# Editing a minibinder against a Cellulophaga peptidase C39 domain-containing protein

Target, a peptidase C39 domain-containing protein from Cellulophaga: MYWLRYLFFLFSSTNQHGVHSPFVYTLVTKGLYKKDKYTSIKSLNTALKLLDYFKISEINLKDQNETFKALITEKFPNIGLDNNSESFIYLDNLSDKNVLFLKELERFNNDTLIYINNINKNYAHWQALITLEKIKVSIDTFHGGILFFRREQVKEHFKIRI

Starting minibinder: PMTYEEFRAYLASPGGTAQLYAMLERLENGDKLKDFTADEKEILKAFFEHAMGISEEKLADVDLEELTATELKELYKRSQ

Predicted structure:
Amino acid sequence: MYWLRYLFFLFSSTNQHGVHSPFVYTLVTKGLYKKDKYTSIKSLNTALKLLDYFKISEINLKDQNETFKALITEKFPNIGLDNNSESFIYLDNLSDKNVLFLKELERFNNDTLIYINNINKNYAHWQALITLEKIKVSIDTFHGGILFFRREQVKEHFKIRI
Amino acid sequence: PMTYEEFRAYLASPGGTAQLYAMLERLENGDKLKDFTADEKEILKAFFEHAMGISEEKLADVDLEELTATELKELYKRSQ
Repeated sequence: MYWLRYLFFLFSSTNQHGVHSPFVYTLVTKGLYKKDKYTSIKSLNTALKLLDYFKISEINLKDQNETFKALITEKFPNIGLDNNSESFIYLDNLSDKNVLFLKELERFNNDTLIYINNINKNYAHWQALITLEKIKVSIDTFHGGILFFRREQVKEHFKIRI
Repeated sequence: PMTYEEFRAYLASPGGTAQLYAMLERLENGDKLKDFTADEKEILKAFFEHAMGISEEKLADVDLEELTATELKELYKRSQ
């Protein structure tokens, strides 16, 4: 039950017209807003679109999600699951354990991205997390969040309607 | 009553967005307006007006202290 919190998200979010970063604008218009649908589960559909947009070849399923794992196998059969991969890291929630993992994370590349499911269930943790200096761009889509470390990017935090 | 500009300033302040999010969660979980502080009620009324389109005038027939999320949902539907 989250209808009031979802209305607040809608009130405070934007579409592509409120985005002035070329990196984020292209991701939104060519990735997140791509009409193809991989699944009816909004948060996992967003994660799958990221796999396609960034041409991800290996995923670190730091947290297990059997539905997401099955969808990867079906839709992107050439993607490898590798717990040591730094290209795409999946977290299923913002538990205290996962927040600590992200705070202590030192092994990542400029192109590393992190997808976090269920950020709406721990929004205070999301807000604390995006203040970390190493986090440059963050995208809040209500049910899921995307973190980028890209050092060339200005530190910016977006709420994007999807 | 809090203006739109004052409400946006509150949301931009340290902790403001997180505080509102938590108050909305409390309403969703069954708290009534009487369970909030005076400062929290002012913020919630601003959210009702500026985000939901429910001004205090539209609340005139409602026992505001006993307002529930269910009643708020019905008021929101009528204001659309």

All structures and binding outcomes here are computed, and only experiments could confirm them.

## L11Y, L20M and L24M

What happens when the binder's Leu11 becomes tyrosine while Leu20 and Leu24 become methionine?

Prediction: The combination is computed to be favorable and becomes the current lead. On the binder's first helix, Leu11 touches only the target's Phe8, whereas the larger tyrosine also reaches Phe11 and Ser12. On the second helix, Met20 keeps the contact with target Phe8, while Met24 holds target Leu4 and Arg5 but loses Phe8. Broader coverage of this hydrophobic surface may help, though no single edit can take the credit.

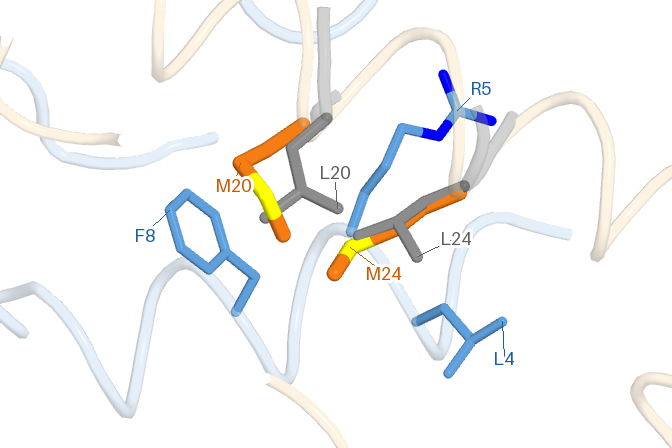
L20M and L24M beside target Leu4, Arg5 and Phe8, with old side chains in gray, new ones in orange and target residues in blue. Each close-up shows one of several predicted models, with close polar atoms joined by dashes; the discussion ignores those that don't recur across predictions.

## A18V

How does valine compare with Ala18 on the binder's second helix?

Prediction: This variant is predicted to bind better, so it takes over as the current lead. Alanine only grazes the target's Tyr123, Ala124 and Gln127, while valine rests against them. Its added methyl groups probably fill space that alanine leaves open.

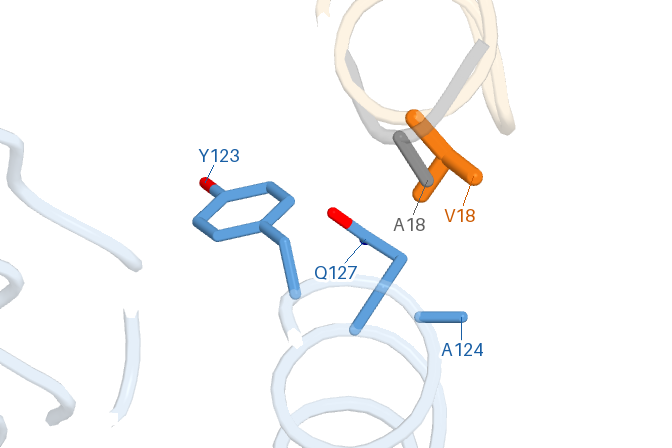
A18V with target Tyr123, Ala124 and Gln127.

## Y11L, M24V and V62P

What follows from restoring leucine at binder position 11, shortening Met24 to valine and replacing Val62 with proline?

Prediction: Together these edits are computed to be unfavorable, and none is kept. Leu11 touches target Phe8 and Phe11 but misses Ser12. Val24 retains methionine's partners, target Leu4 and Arg5, and loop position 62 makes no lasting contact with either side chain. The binder's Thr17 also loses a hydrogen bond to target Lys159. The smaller side chains may fit less snugly, but their effects cannot be separated here.

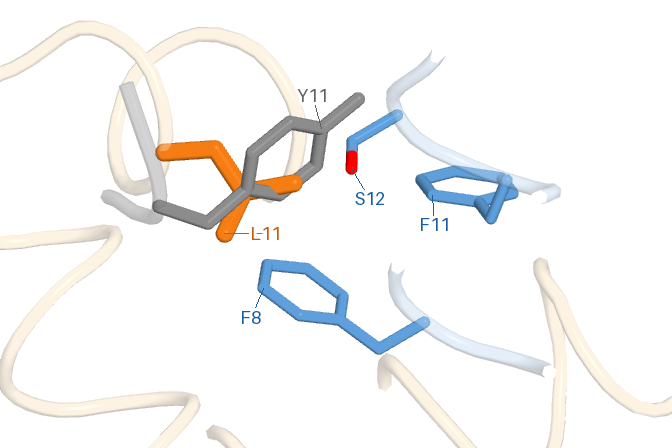
Y11L with target Phe8, Phe11 and Ser12.

## M52E

What does glutamate do in place of Met52 on the binder's third helix?

Prediction: The variant is predicted to bind much worse than the current lead and is set aside. Methionine lies against the target's Trp3, Leu4 and Leu7, whereas glutamate keeps no steady hold on the target. A carboxylate is costly to strip of water, and these nonpolar side chains likely offer little in return.

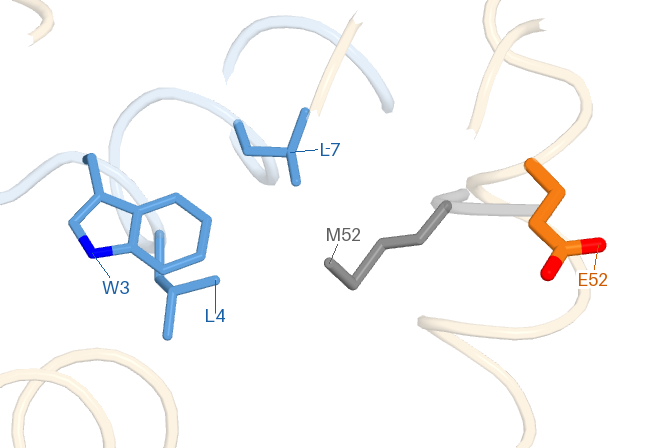
M52E with target Trp3, Leu4 and Leu7.

## Y11I

How does the binder fare with isoleucine instead of Tyr11?

Prediction: Computed binding is about unchanged, and the current lead keeps tyrosine. Isoleucine still meets target Phe8 and Phe11 but falls short of Ser12. Meanwhile, the binder's Arg8 settles against target Phe11 and hydrogen bonds to its backbone, which may compensate. An aromatic ring does not appear essential at binder position 11.

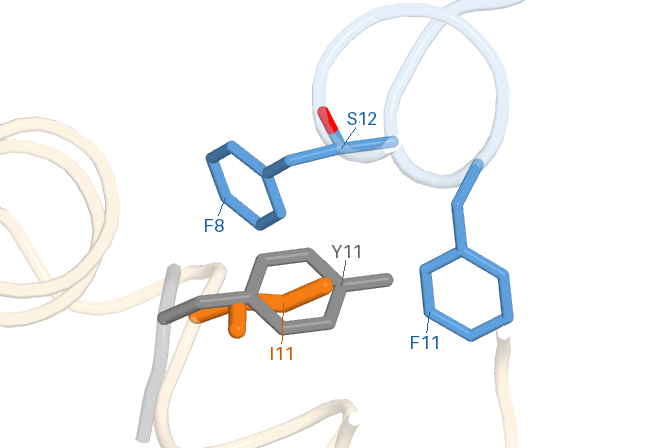
Y11I with target Phe8, Phe11 and Ser12.

## E28W

What if Glu28, on the binder's second helix, becomes tryptophan?

Prediction: The edit is computed to be strongly unfavorable and is dropped. Glutamate touches target Tyr2 and Leu4, hydrogen bonds to the backbone of Trp3, Leu4 and Arg5, and forms a salt bridge with Arg5. This looks like a cap on the start of the target's helix, where exposed backbone NH groups welcome a negative acceptor. Tryptophan cannot play that role, and the variant has no reliable placement on the target.

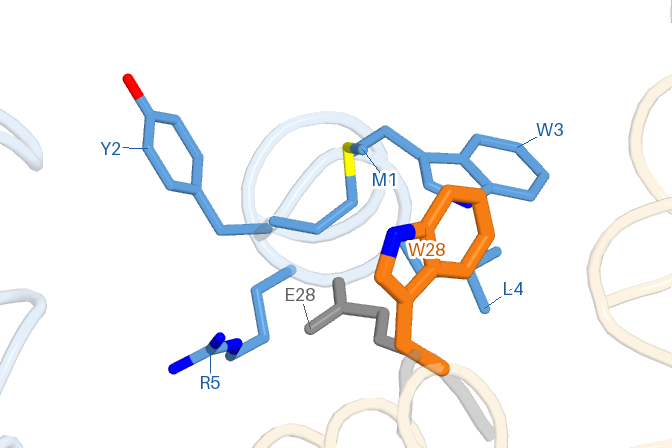
E28W, with the variant laid onto the earlier design's pose, beside target Met1, Tyr2, Trp3, Leu4 and Arg5.

## F47R

What is the effect of exchanging Phe47, on the binder's third helix, for arginine?

Prediction: Much worse binding is predicted, so phenylalanine stays. Its ring contacts target Leu7 and Phe8, while arginine reaches only Phe8. The binder's Pro14 gains contacts with target Gln127, Ile130 and His157, but Glu28 loses its hydrogen bond to the backbone of target Trp3. A charge in this hydrophobic cluster probably unsettles the surrounding fit.

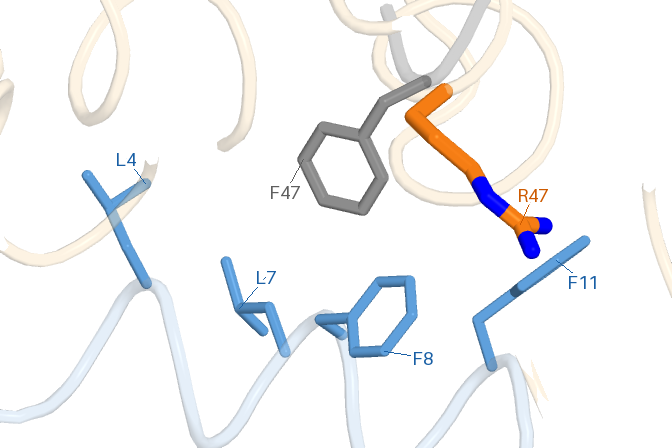
F47R with target Leu4, Leu7, Phe8 and Phe11.

## E28L

How does leucine, closer to glutamate in size, perform at binder position 28?

Prediction: This variant is also predicted to bind far worse, and the current lead stands. How it would sit on the target is uncertain. Leucine can supply neither glutamate's hydrogen bonds to the backbone of target Trp3, Leu4 and Arg5 nor its salt bridge to Arg5. That suggests tryptophan's bulk is not the whole problem at this site.

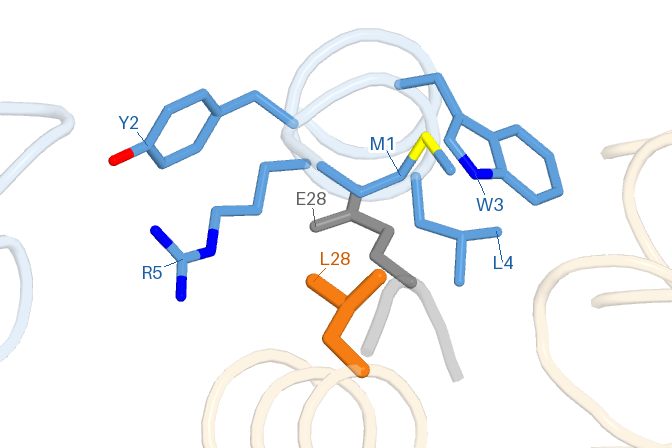
E28L with target Met1, Tyr2, Trp3, Leu4 and Arg5.

## T17L, H50G and A51F

What results when the binder's Thr17 becomes leucine, His50 glycine and Ala51 phenylalanine?

Prediction: The set is computed to be highly unfavorable and is not carried forward. On the second helix, Leu17 keeps threonine's contacts with target Phe8 and Tyr123 but cannot make its hydrogen bond to Lys159. On the third, Gly50 gives up histidine's faint contact with target Phe11, while Phe51 adds Phe8 to alanine's contact with Phe11. The binder's Phe47 loses target Leu7. Crowding by the new ring or a helix loosened by glycine could contribute, but no edit is isolated.

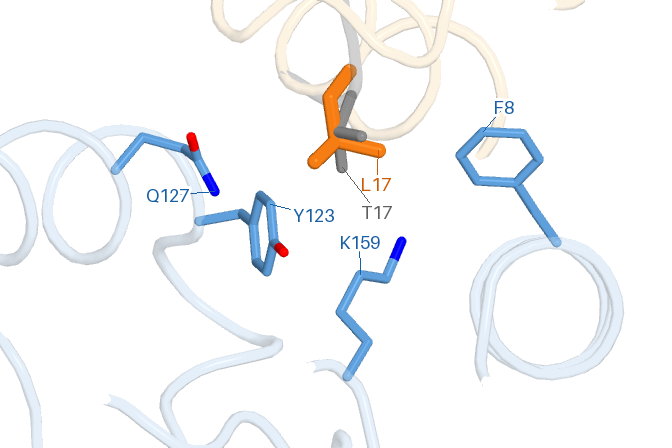
T17L with target Phe8, Tyr123, Gln127 and Lys159.

## F47W

What changes when the binder's Phe47 grows to tryptophan?

Prediction: The variant is predicted to bind about as well as the current lead, which is retained. Tryptophan preserves the contacts with target Leu7 and Phe8 and extends to Phe11. Possibly offsetting this, the binder's Tyr4 loses target Phe11, and Thr17 loses both target Phe8 and its hydrogen bond to Lys159. Taken with the arginine variant, this suggests that hydrophobic character matters more here than exact ring size.

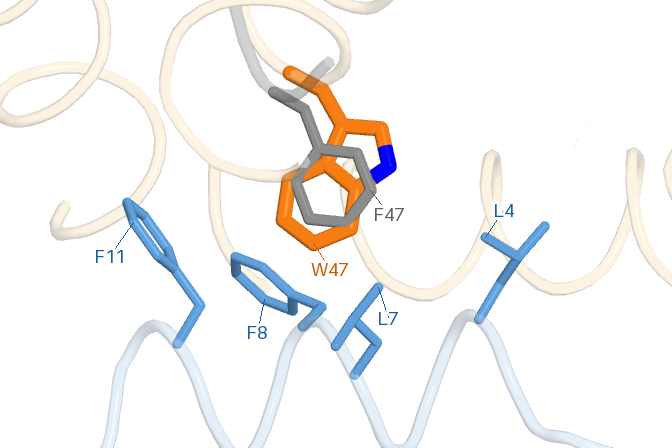
F47W with target Leu4, Leu7, Phe8 and Phe11.

## E28R

What does reversing the charge of the binder's Glu28 do?

Prediction: Arginine is computed to be unfavorable, so glutamate remains. The binder adopts a different pose, and the bonds from position 28 to target Trp3, Leu4 and Arg5 disappear. Arg28 instead hydrogen bonds to the backbone of target Leu10 and lies against Phe11 and Arg161, close to the latter's positive charge. A cation is probably a poor match for the original site, with its backbone NH groups and neighboring arginine.

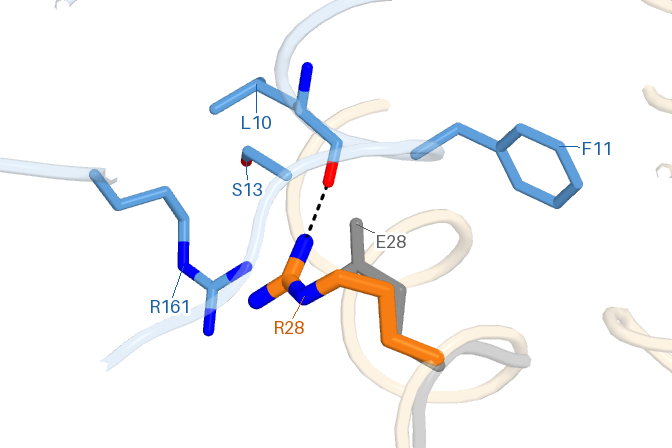
E28R, with the old binder laid onto the new pose, beside target Leu10, Phe11, Ser13 and Arg161.

## M24R, E28L and K73D

How does the binder respond to arginine at position 24, leucine at 28 and aspartate at 73 together?

Prediction: Far worse binding is predicted, and all three edits are discarded. In the current lead, Met24 touches target Leu4 and Arg5, Glu28 caps the target's helix, and Lys73, on the binder's fifth helix, leans on target Trp3. The variant yields no trustworthy arrangement from which to read new contacts. Since E28L alone has a similar computed effect, little can be inferred about the other two edits.

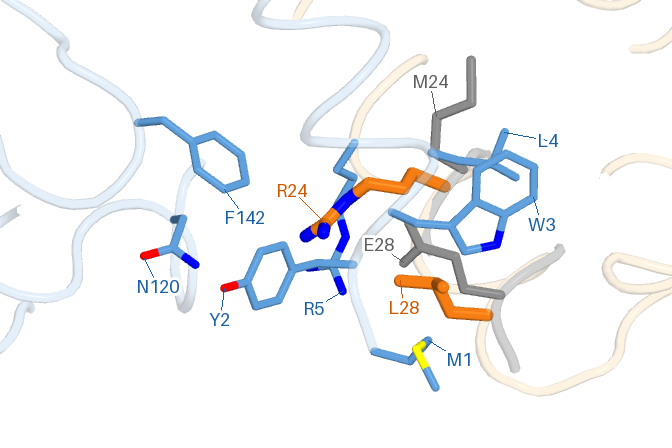
E28L and M24R, with the variant laid onto the earlier design's pose, beside target Met1, Tyr2, Trp3, Leu4, Arg5, Asn120 and Phe142.

## Y11L

What does returning the binder's Tyr11 to leucine do on its own?

Prediction: The variant is predicted to bind worse, so tyrosine stays. Leucine keeps target Phe8 and Phe11 but loses Ser12, and the binder's Thr17 loses its hydrogen bond to target Lys159. Isoleucine also misses Ser12 without a computed penalty, and F47W tolerates losing that hydrogen bond, so the contacts do not fully explain this result. It does suggest that tyrosine contributes to the first variant's predicted gain.

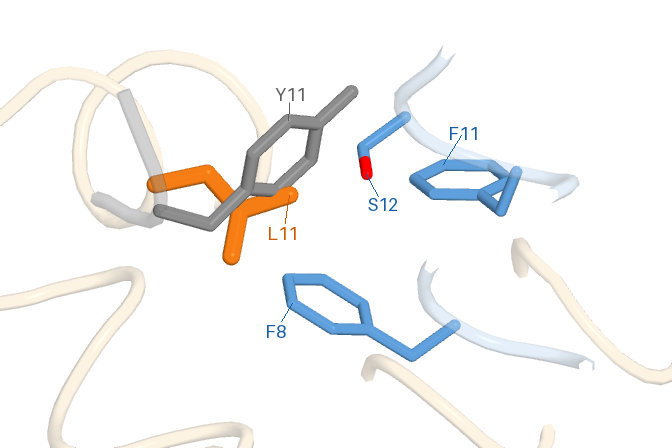
Y11L with target Phe8, Phe11 and Ser12.

## E25P

What happens with proline in place of Glu25, within the binder's second helix?

Prediction: This edit is computed to be unfavorable and is left behind. Both side chains touch target Arg5, but the binder's Thr17 loses its contact with target Phe8 and its hydrogen bond to Lys159. Proline lacks the backbone NH that a helix relies on, so it may distort this one. It also removes a negative charge beside the target's arginine.

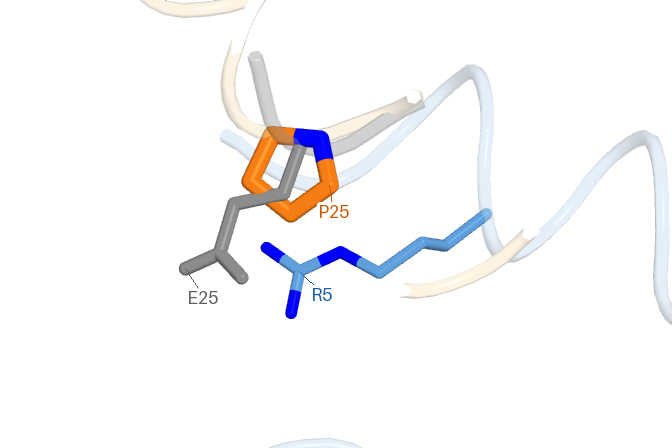
E25P with target Arg5.

## E28P

How does proline fare at binder position 28?

Prediction: Binding is predicted to be much worse than for the current lead, which keeps Glu28. Proline touches only target Leu4. Gone are the contact with target Tyr2, the backbone hydrogen bonds and the salt bridge to Arg5. As with tryptophan, leucine and arginine, the missing carboxylate is the likely cause, here perhaps compounded by helix strain.

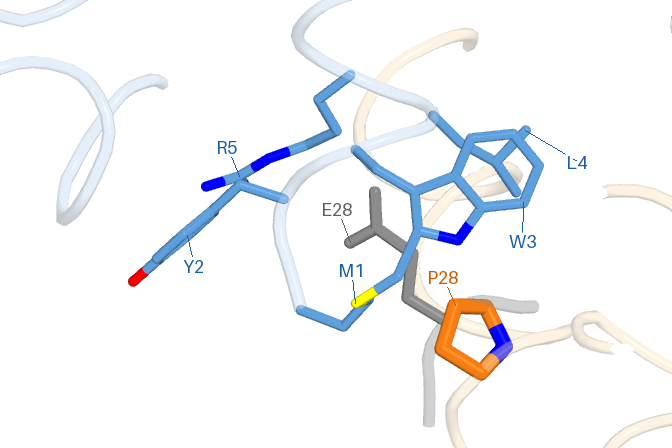
E28P with target Met1, Tyr2, Trp3, Leu4 and Arg5.

## F7W

What comes of enlarging Phe7, on the binder's first helix, to tryptophan?

Prediction: The edit is computed to be favorable, making this variant the current lead. Either ring rests on target Phe11, so the contact changes lie with its neighbors. The binder's Arg8 now touches target Phe11 and hydrogen bonds to its backbone, and binder Ala12 gains a backbone hydrogen bond to target Lys159. The binder's Tyr11, however, loses target Phe11 and Ser12. The larger ring may seat the first helix in a better position overall.

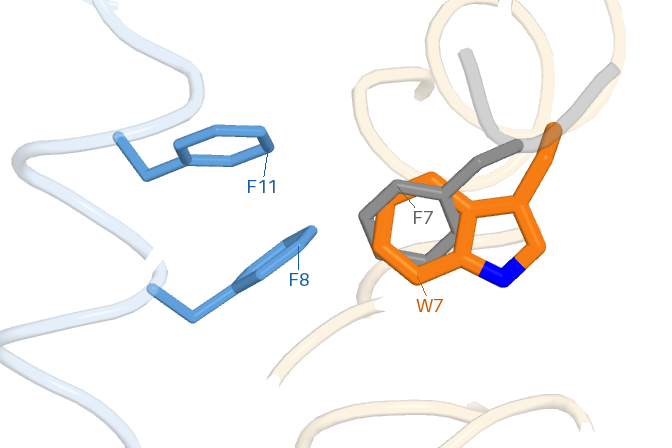
F7W with target Phe8 and Phe11.

## L27Y

How does tyrosine compare with Leu27 on the binder's second helix?

Prediction: The variant is predicted to bind far worse, and leucine is retained. Both side chains contact target Leu4. The binder's Trp7 gains target Phe8 and its Phe47 gains target Leu4, but the hydrogen bonds from binder Arg8 and Ala12 vanish, as does Arg8's contact with target Phe11. Tyrosine may be too bulky here, shifting the helices against the target.

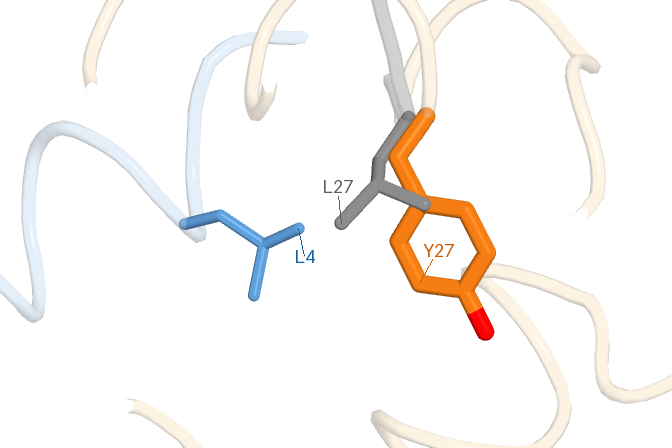
L27Y with target Leu4.

## What this target wants from a binder

The best design overall carries F7W, L11Y, A18V, L20M and L24M. It is predicted to bind far better than the starting design, with a confidently modelled interface.

Final sequence: PMTYEEWRAYYASPGGTVQMYAMMERLENGDKLKDFTADEKEILKAFFEHAMGISEEKLADVDLEELTATELKELYKRSQ

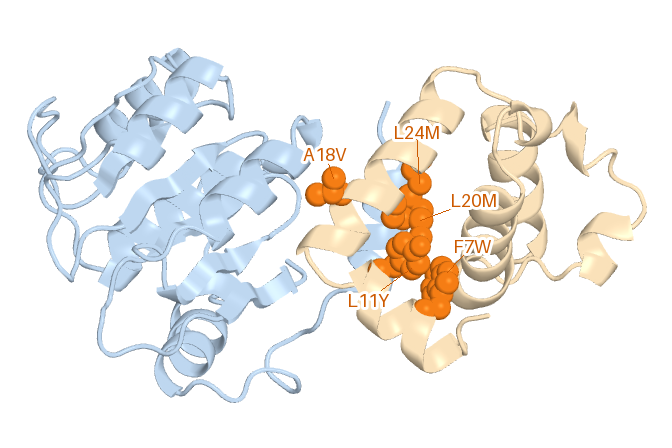
The whole final complex, with the target in pale blue, the binder in pale orange and side chains that differ from the start as orange spheres.

The predictions favor a hydrophobic surface around the target's Trp3, Leu4, Leu7, Phe8 and Phe11. On the binder, that means tryptophan at 7, tyrosine or isoleucine at 11, leucine at 27, phenylalanine or tryptophan at 47 and methionine at 52. Methionines at 20 and 24 belong to this surface too, though their individual value is unresolved. Against the target's Tyr123, Ala124 and Gln127, valine is preferred to alanine at binder position 18.

The clearest polar preference is glutamate at binder position 28, capping the target's helix and pairing with its Arg5. Every replacement tried there is computed to be unfavorable. The predictions also argue against glutamate at 52, arginine at 47, proline at 25, leucine at 11 and tyrosine at 27. They favor added bulk only where there seems to be room, as at binder positions 7 and 18.